Client: The target is FliJ, a protein of the bacterial flagellar export machinery.

Its sequence is: MSQHNIRNLTTLVALRNTEVERLQTEMAEKTNLRDRYQKNLDRLTGLYVNMGASGNLHPALAGNCGDYKQAVMVMADNHRVDLHLHEADMAVSQQALNAAWARREVLGKVLDKQHKVVQKEQHSKERKQHDELATQAWWRGQK

The starting minibinder is: GKEELMKEMIEIVQKLAKLAALHPRGRIVGEAILKIDPKDSTFEFVKHMSEVFDRIIEFIAETSDDKESKELVKEMKKEAKKLDKVIKEYEKLL

Computed backbone of the complex, before any changes:
Amino acid sequence: MSQHNIRNLTTLVALRNTEVERLQTEMAEKTNLRDRYQKNLDRLTGLYVNMGASGNLHPALAGNCGDYKQAVMVMADNHRVDLHLHEADMAVSQQALNAAWARREVLGKVLDKQHKVVQKEQHSKERKQHDELATQAWWRGQK
Amino acid sequence: GKEELMKEMIEIVQKLAKLAALHPRGRIVGEAILKIDPKDSTFEFVKHMSEVFDRIIEFIAETSDDKESKELVKEMKKEAKKLDKVIKEYEKLL
Repeated sequence: MSQHNIRNLTTLVALRNTEVERLQTEMAEKTNLRDRYQKNLDRLTGLYVNMGASGNLHPALAGNCGDYKQAVMVMADNHRVDLHLHEADMAVSQQALNAAWARREVLGKVLDKQHKVVQKEQHSKERKQHDELATQAWWRGQK
Repeated sequence: GKEELMKEMIEIVQKLAKLAALHPRGRIVGEAILKIDPKDSTFEFVKHMSEVFDRIIEFIAETSDDKESKELVKEMKKEAKKLDKVIKEYEKLL
């Protein structure tokens, strides 16, 4: 009975470990995408924030590119929305990972308790057997 | 000479702007660039456009993974490399 419970719990803990690992991998992939989106957004923002700040832009470019500058700003704003939506998705995935982690920890503690119960029973059996052998050896030696 | 290289660079910029305008993510910038009179184009403008198109390519590539977007990205990268090459040739003449 106790060995059956340990076998079942061990299988469940292994399933929980697999779930946690899968979610950790998914979270890592989403973090990489978030970092790429942030990098892209910074680069897009740099196109218009730094325009003219360095003194590199020709006056004709500055005068003829008003519509262009606003178009770049709109494109960057669209990507900012992409980043924010992805961050919201990451928050949902983080909650799923936290829940999976908690479920694994609870089952791990239950398994640990069950191992201690079985270990105490085995030690008790071994002590009884040792005491019986010592008693038998004592009787044999009295002749 | 310089004049032929400048004409070539402007033609590549216009082609890249047309390609960008084909994609929802690049349309607003592509159309805005196409409104700029080619006679107002300077070498500094062309260098800036090269950077802009690199950013548009990255934007499309990271936000769109359908077959048509990937094909467009490949075509834009090809033209962007041509533009970089002509820019470097023009700089040697300065």

Where do they meet?

Consultant: The binder's second and third helices lie against a helical face of FliJ. There, target Leu47, Tyr68, Val72 and Met75 form a largely hydrophobic centre, flanked by Arg36, Arg43 and Asp82. Both the complexes and the binding outcomes are computed predictions, not measurements.

Client: With the start as the running best, what does mutating binder histidine 48 to isoleucine do?

Consultant: It brings a large predicted loss. His48, on the binder's third helix, rests against target Tyr68 and hydrogen-bonds to it. Isoleucine cannot make that bond, which may be why the variant has no reliable placement.

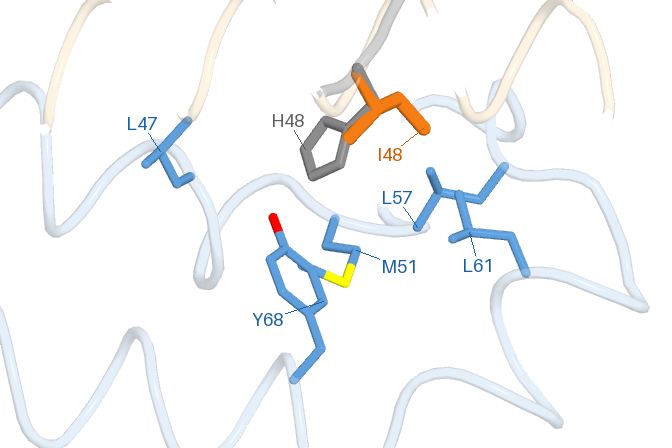
Histidine 48 to isoleucine, overlaid on the earlier pose near target Leu47 and Tyr68, with the old side chain gray, the new orange and target residues blue. The close-ups each come from a single predicted structure, whose polar contacts are dashed; only those that persist from model to model count as bonds in the text.

Client: What about threonine 42 to aspartate?

Consultant: Predicted binding is essentially unchanged. This loop residue keeps touching target His58 and adds a hydrogen bond to it, without evident benefit. Threonine stays.

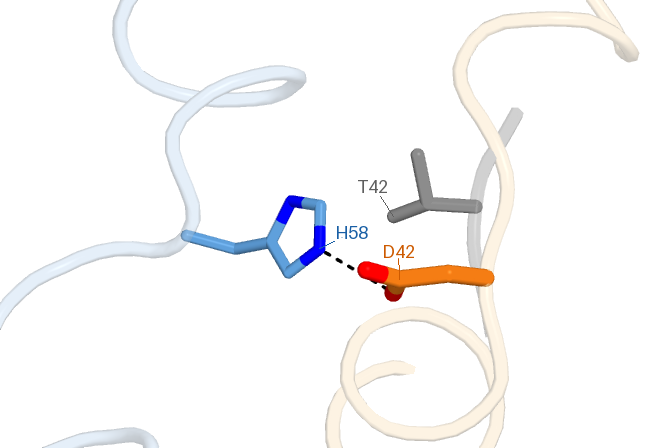
Threonine 42 to aspartate, beside target His58.

Client: And threonine 42 to histidine with valine 52 to glycine?

Consultant: The pair is predicted to weaken binding, and its position is uncertain. Glycine removes a side chain that meets target Leu47 and Tyr68, though the loop mutation near target His58 could also contribute.

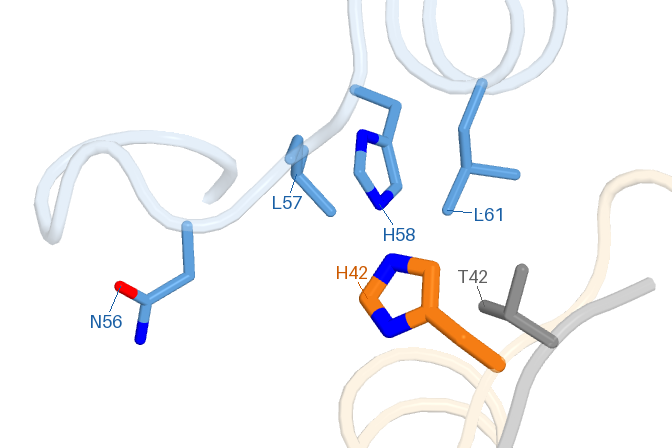
Threonine 42 to histidine, near target His58 and Leu61.

Client: How about arginine 25 to lysine with arginine 55 to glutamine?

Consultant: That is a predicted loss, with no dependable arrangement. Binder Arg25 forms a salt bridge with target Asp82, while binder Arg55 lies against target Arg43 and Leu47. Disturbing either may outweigh relieving the repulsion near Arg43.

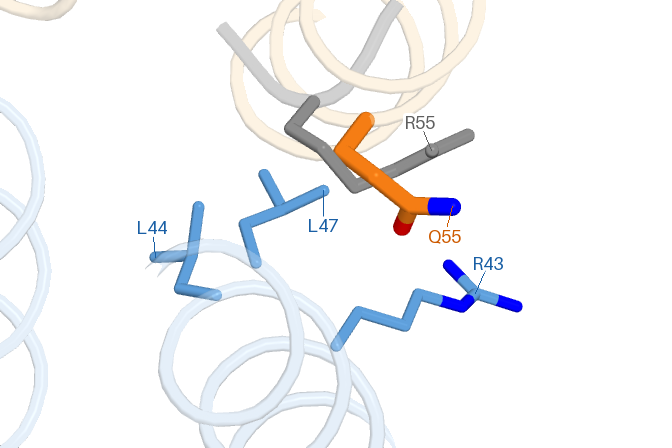
Arginine 55 to glutamine, near target Arg43 and Leu47.

Client: What follows from glutamate 58 to glycine?

Consultant: Binding is predicted to weaken greatly, leaving the complex ill-defined. The acid that pairs with target Arg43 disappears, and flexible glycine may also loosen the binder's third helix.

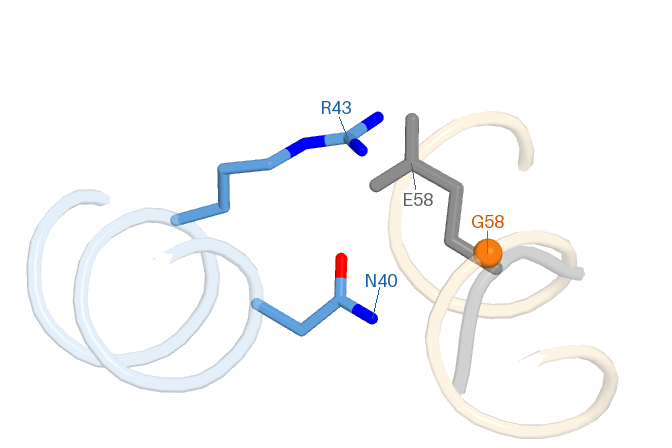
Glutamate 58 to glycine, near target Asn40 and Arg43.

Client: And histidine 48 to tyrosine plus glutamate 62 to serine?

Consultant: A large predicted loss, without a trustworthy structure. Tyrosine may be too bulky to reproduce histidine's bond to target Tyr68, and serine cannot keep glutamate's salt bridge to target Arg36. Either could be responsible.

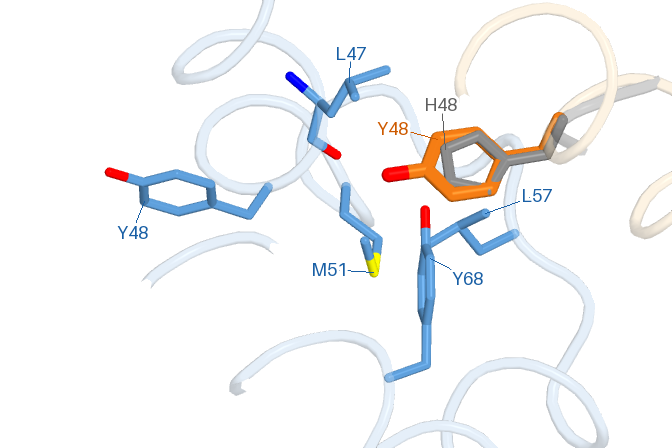
Histidine 48 to tyrosine, overlaid on the earlier pose near target Met51 and Tyr68.

Client: What does alanine 32 to methionine do?

Consultant: It leaves predicted binding about level. From the second helix, methionine reaches target Asp67 and Ala71 as well as Tyr68. Other contacts come and go, with binder Val52 and Arg55 leaving target Leu47, so the changes may cancel. Alanine stays.

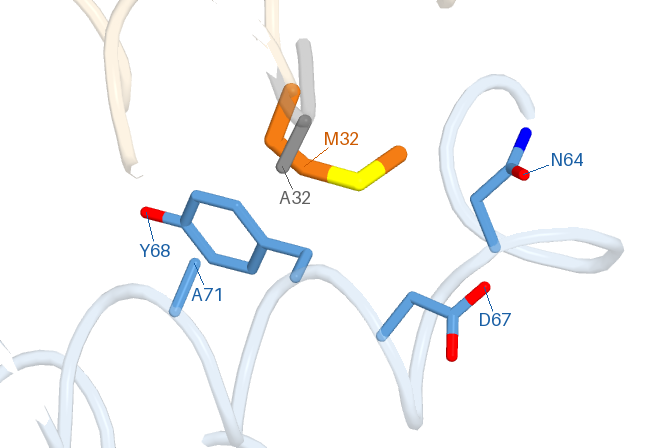
Alanine 32 to methionine, near target Asp67, Tyr68 and Ala71.

Client: And phenylalanine 59 to arginine?

Consultant: It is predicted to weaken binding sharply, and no clear placement emerges. The ring, on the third helix, lies against target Met75 and His79, a surface probably ill-suited to a flexible, charged chain.

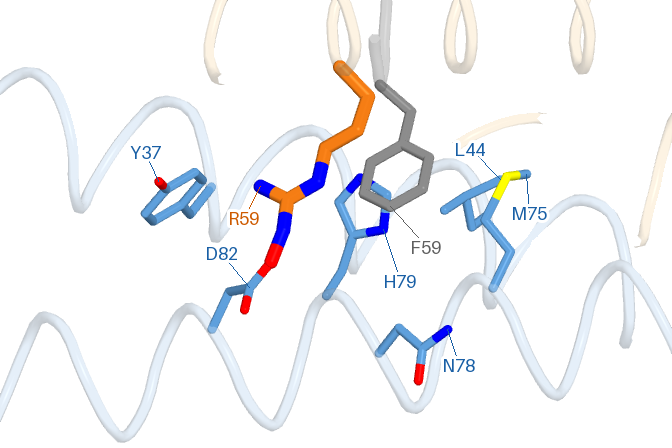
Phenylalanine 59 to arginine, near target Met75 and His79.

Client: How does lysine 35 to serine with isoleucine 36 to threonine fare?

Consultant: The predicted loss is large, and the docking uncertain. The original residues only graze target Asp67 and Asn64, respectively, so the contacts do not explain it.

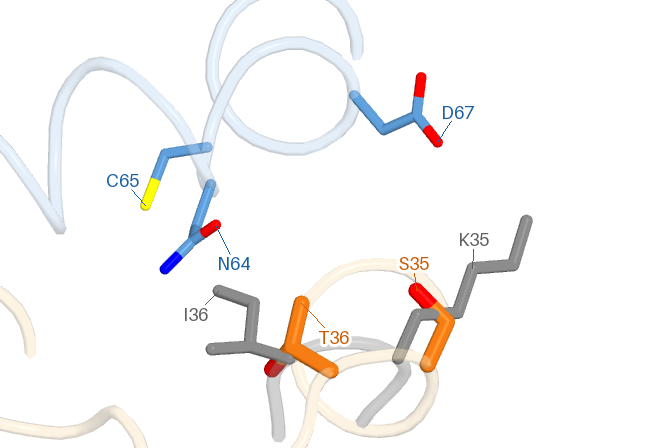
Lysine 35 to serine and isoleucine 36 to threonine, overlaid on the earlier pose near target Asn64 and Asp67.

Client: What about valine 29 to tryptophan?

Consultant: Predicted binding weakens markedly, with no settled arrangement. This second-helix valine nestles among target Tyr68, Ala71, Val72 and Met75, where tryptophan probably lacks room.

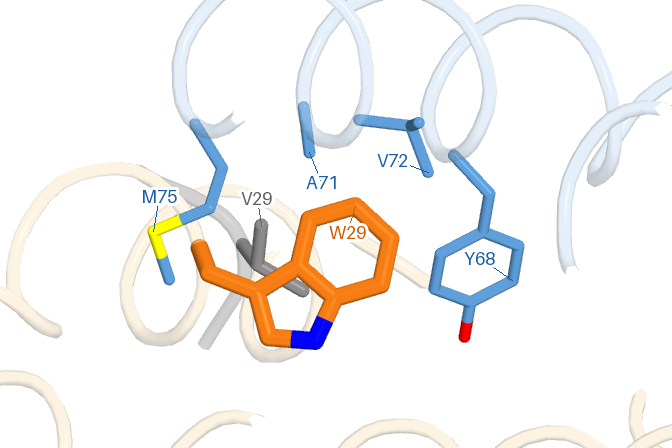
Valine 29 to tryptophan, among target Tyr68, Ala71, Val72 and Met75.

Client: And valine 52 to tryptophan?

Consultant: That gives a large predicted loss and no reliable complex. Valine fits against target Leu47 and Tyr68, and a bulky double ring may force the helices apart.

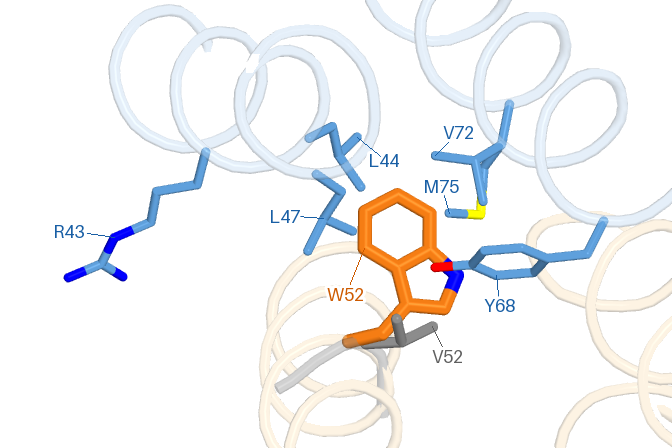
Valine 52 to tryptophan, overlaid on the earlier pose near target Leu47 and Tyr68.

Client: What of lysine 35 to valine with glutamate 58 to aspartate?

Consultant: They are predicted to weaken binding greatly, leaving the placement in doubt. Aspartate keeps the charge but may fall short of target Arg43. The lysine scarcely meets the target, but valine suits helices less well, so either mutation could matter.

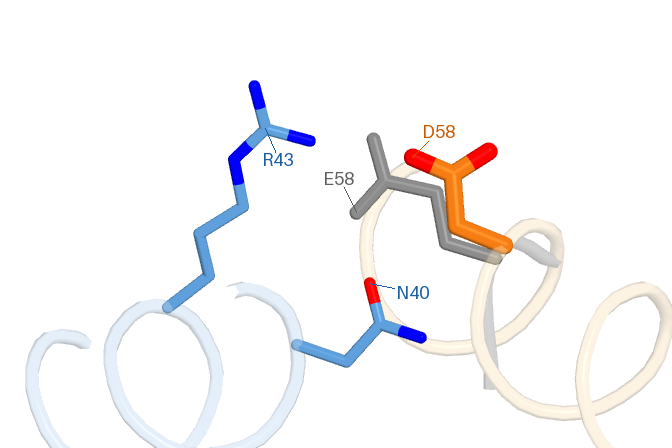
Glutamate 58 to aspartate, overlaid on the earlier pose near target Asn40 and Arg43.

Client: And phenylalanine 45 to leucine?

Consultant: A large predicted gain makes this the running best. This third-helix position trades target Leu61 for Cys65 and Tyr68. Binder His48 adds a hydrogen bond to target Leu47's backbone, and binder Val52 shifts from Leu47 to target Val72. The smaller side chain may let the helix seat better, although the contact with target His58 and the salt bridge to target Arg43 are lost.

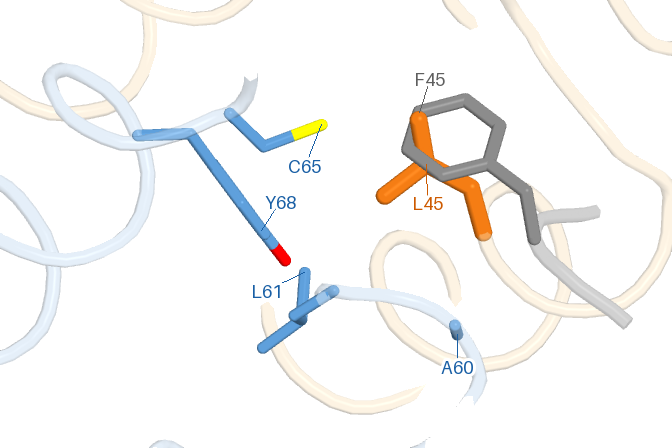
Phenylalanine 45 to leucine, near target Leu61, Cys65 and Tyr68.

Client: From there, what about valine 29 to threonine with leucine 45 to tryptophan?

Consultant: The result is a predicted loss. Threonine hydrogen-bonds to target Ala71's backbone but leaves Val72, while tryptophan exchanges target Cys65 for Leu57 and Leu61. Binder His48 also loses its backbone bond, suggesting that the pair partly undoes the new seating.

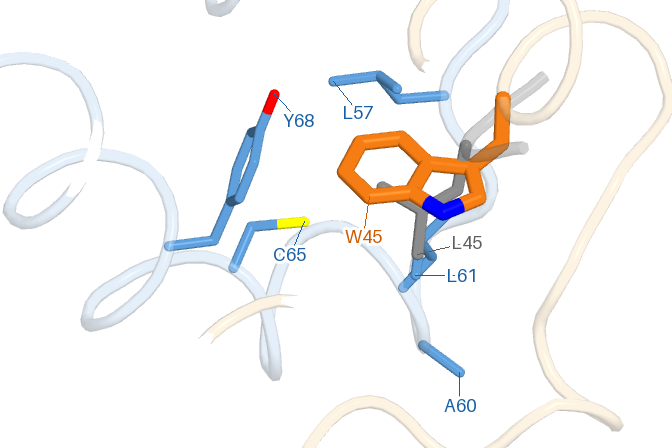
Leucine 45 to tryptophan, near target Leu57, Leu61 and Tyr68.

Client: And arginine 25 to leucine with glutamate 62 to lysine?

Consultant: Binding is predicted to weaken severely. The binder sits differently: its Leu25 lies by target His58 and Leu61, and its Lys62 has no lasting partner. Losing arginine's salt bridge to target Asp82 and glutamate's hydrogen bond to target His79 may remove restraints on orientation.

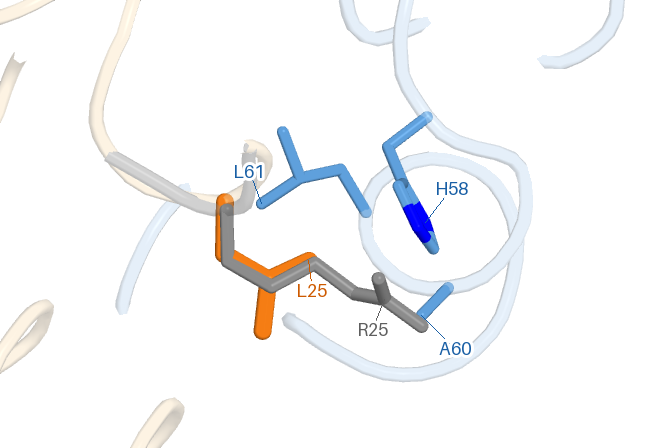
Arginine 25 to leucine near target His58 and Leu61, with the old binder overlaid on the new pose.

Client: What does glutamate 62 to tyrosine do?

Consultant: Predicted binding holds steady, and the running best stands. Tyrosine keeps target Leu33 and Tyr37 and adds Arg36 and Asn40, perhaps just offsetting the lost bond to target His79.

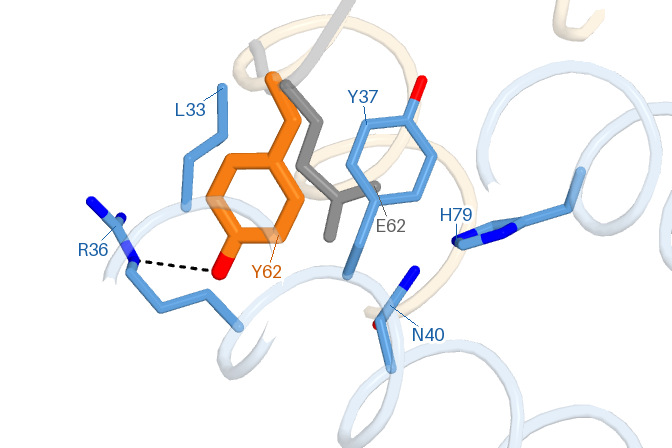
Glutamate 62 to tyrosine, near target Leu33, Arg36 and Tyr37.

Client: How about phenylalanine 59 to asparagine?

Consultant: It produces a large predicted loss and an unresolved placement. In the running best, the ring spans target Met75, Asn78, His79 and Asp82. Small, polar asparagine probably cannot cover that surface.

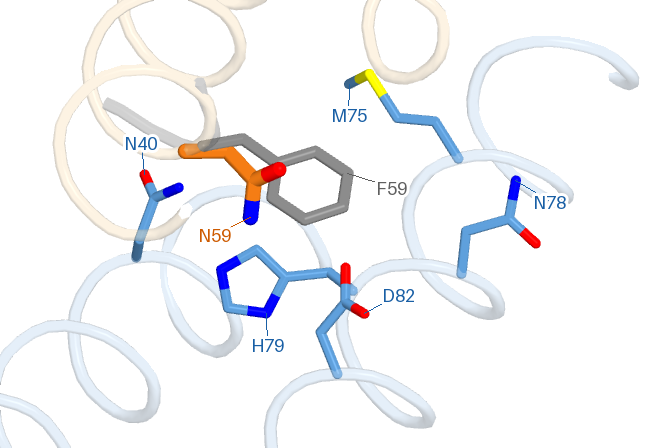
Phenylalanine 59 to asparagine, overlaid on the earlier pose near target Met75 and His79.

Client: And isoleucine 36 to valine with threonine 63 to tyrosine?

Consultant: Together they are predicted to weaken binding. The shorter loop residue loses target Tyr68, while tyrosine meets target Tyr37 and Asp82 as threonine does. Binder Phe59 slips off target Met75 and Asn78, and binder Glu58 loses a salt bridge to target Arg36. New contacts, including binder Arg25 with target His79, apparently fail to compensate.

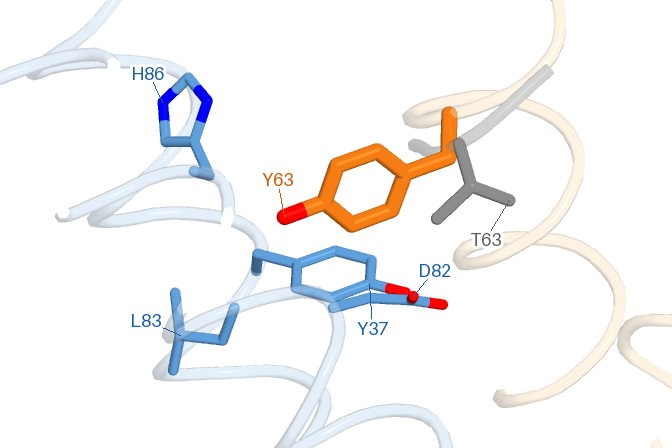
Threonine 63 to tyrosine, near target Tyr37 and Asp82.

Client: What about phenylalanine 59 to tyrosine with glutamate 62 to leucine?

Consultant: This variant is predicted to strengthen binding and becomes the running best. Tyrosine keeps a ring against target Met75 and adds hydrogen bonds to target Asp82 and the backbone of Asn78 and His79. Leucine lies against target Leu33, Arg36 and Tyr37, its backbone bonding to Tyr37. Both look helpful, but their contributions cannot be separated.

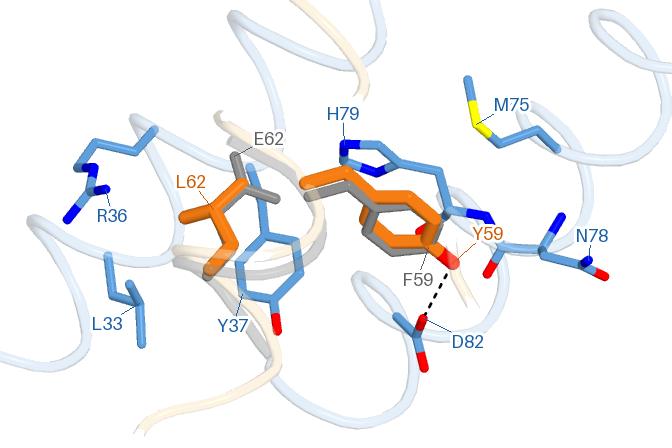
Phenylalanine 59 to tyrosine and glutamate 62 to leucine, near target Tyr37, Met75, His79 and Asp82.

Client: Which design is best overall?

Consultant: The one carrying phenylalanine 45 to leucine, phenylalanine 59 to tyrosine and glutamate 62 to leucine, a large predicted gain over the start with a confidently modelled interface.

Its sequence is: GKEELMKEMIEIVQKLAKLAALHPRGRIVGEAILKIDPKDSTFELVKHMSEVFDRIIEYIALTSDDKESKELVKEMKKEAKKLDKVIKEYEKLL

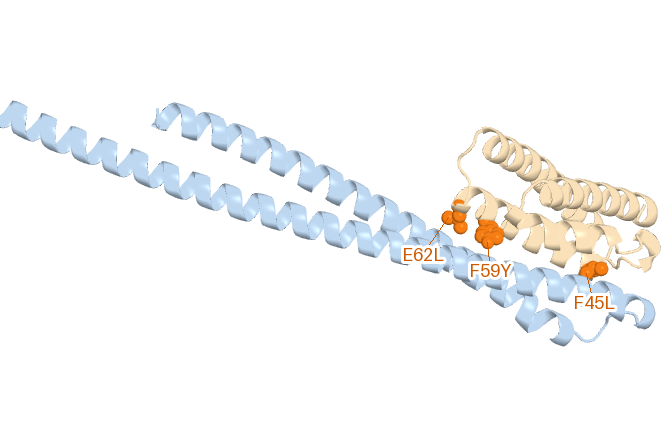
The final complex, with the target pale blue, the binder pale orange and side chains differing from the start as orange spheres.

Client: So what does FliJ want from a binder?

Consultant: The predictions favor modest hydrophobic side chains around target Tyr68 and Val72, namely binder Val29, Leu45 and Val52, with binder His48 supplying hydrogen bonds. They favor an aromatic ring at binder position 59 against target Met75 and His79, best as tyrosine paired with leucine at 62. At the edges, they favor keeping binder Arg25 opposite target Asp82 and binder Glu58 within reach of a target arginine. They argue against tryptophan in the snug centre, glycine in the third helix, replacing the histidine at 48 and giving up the ring at 59.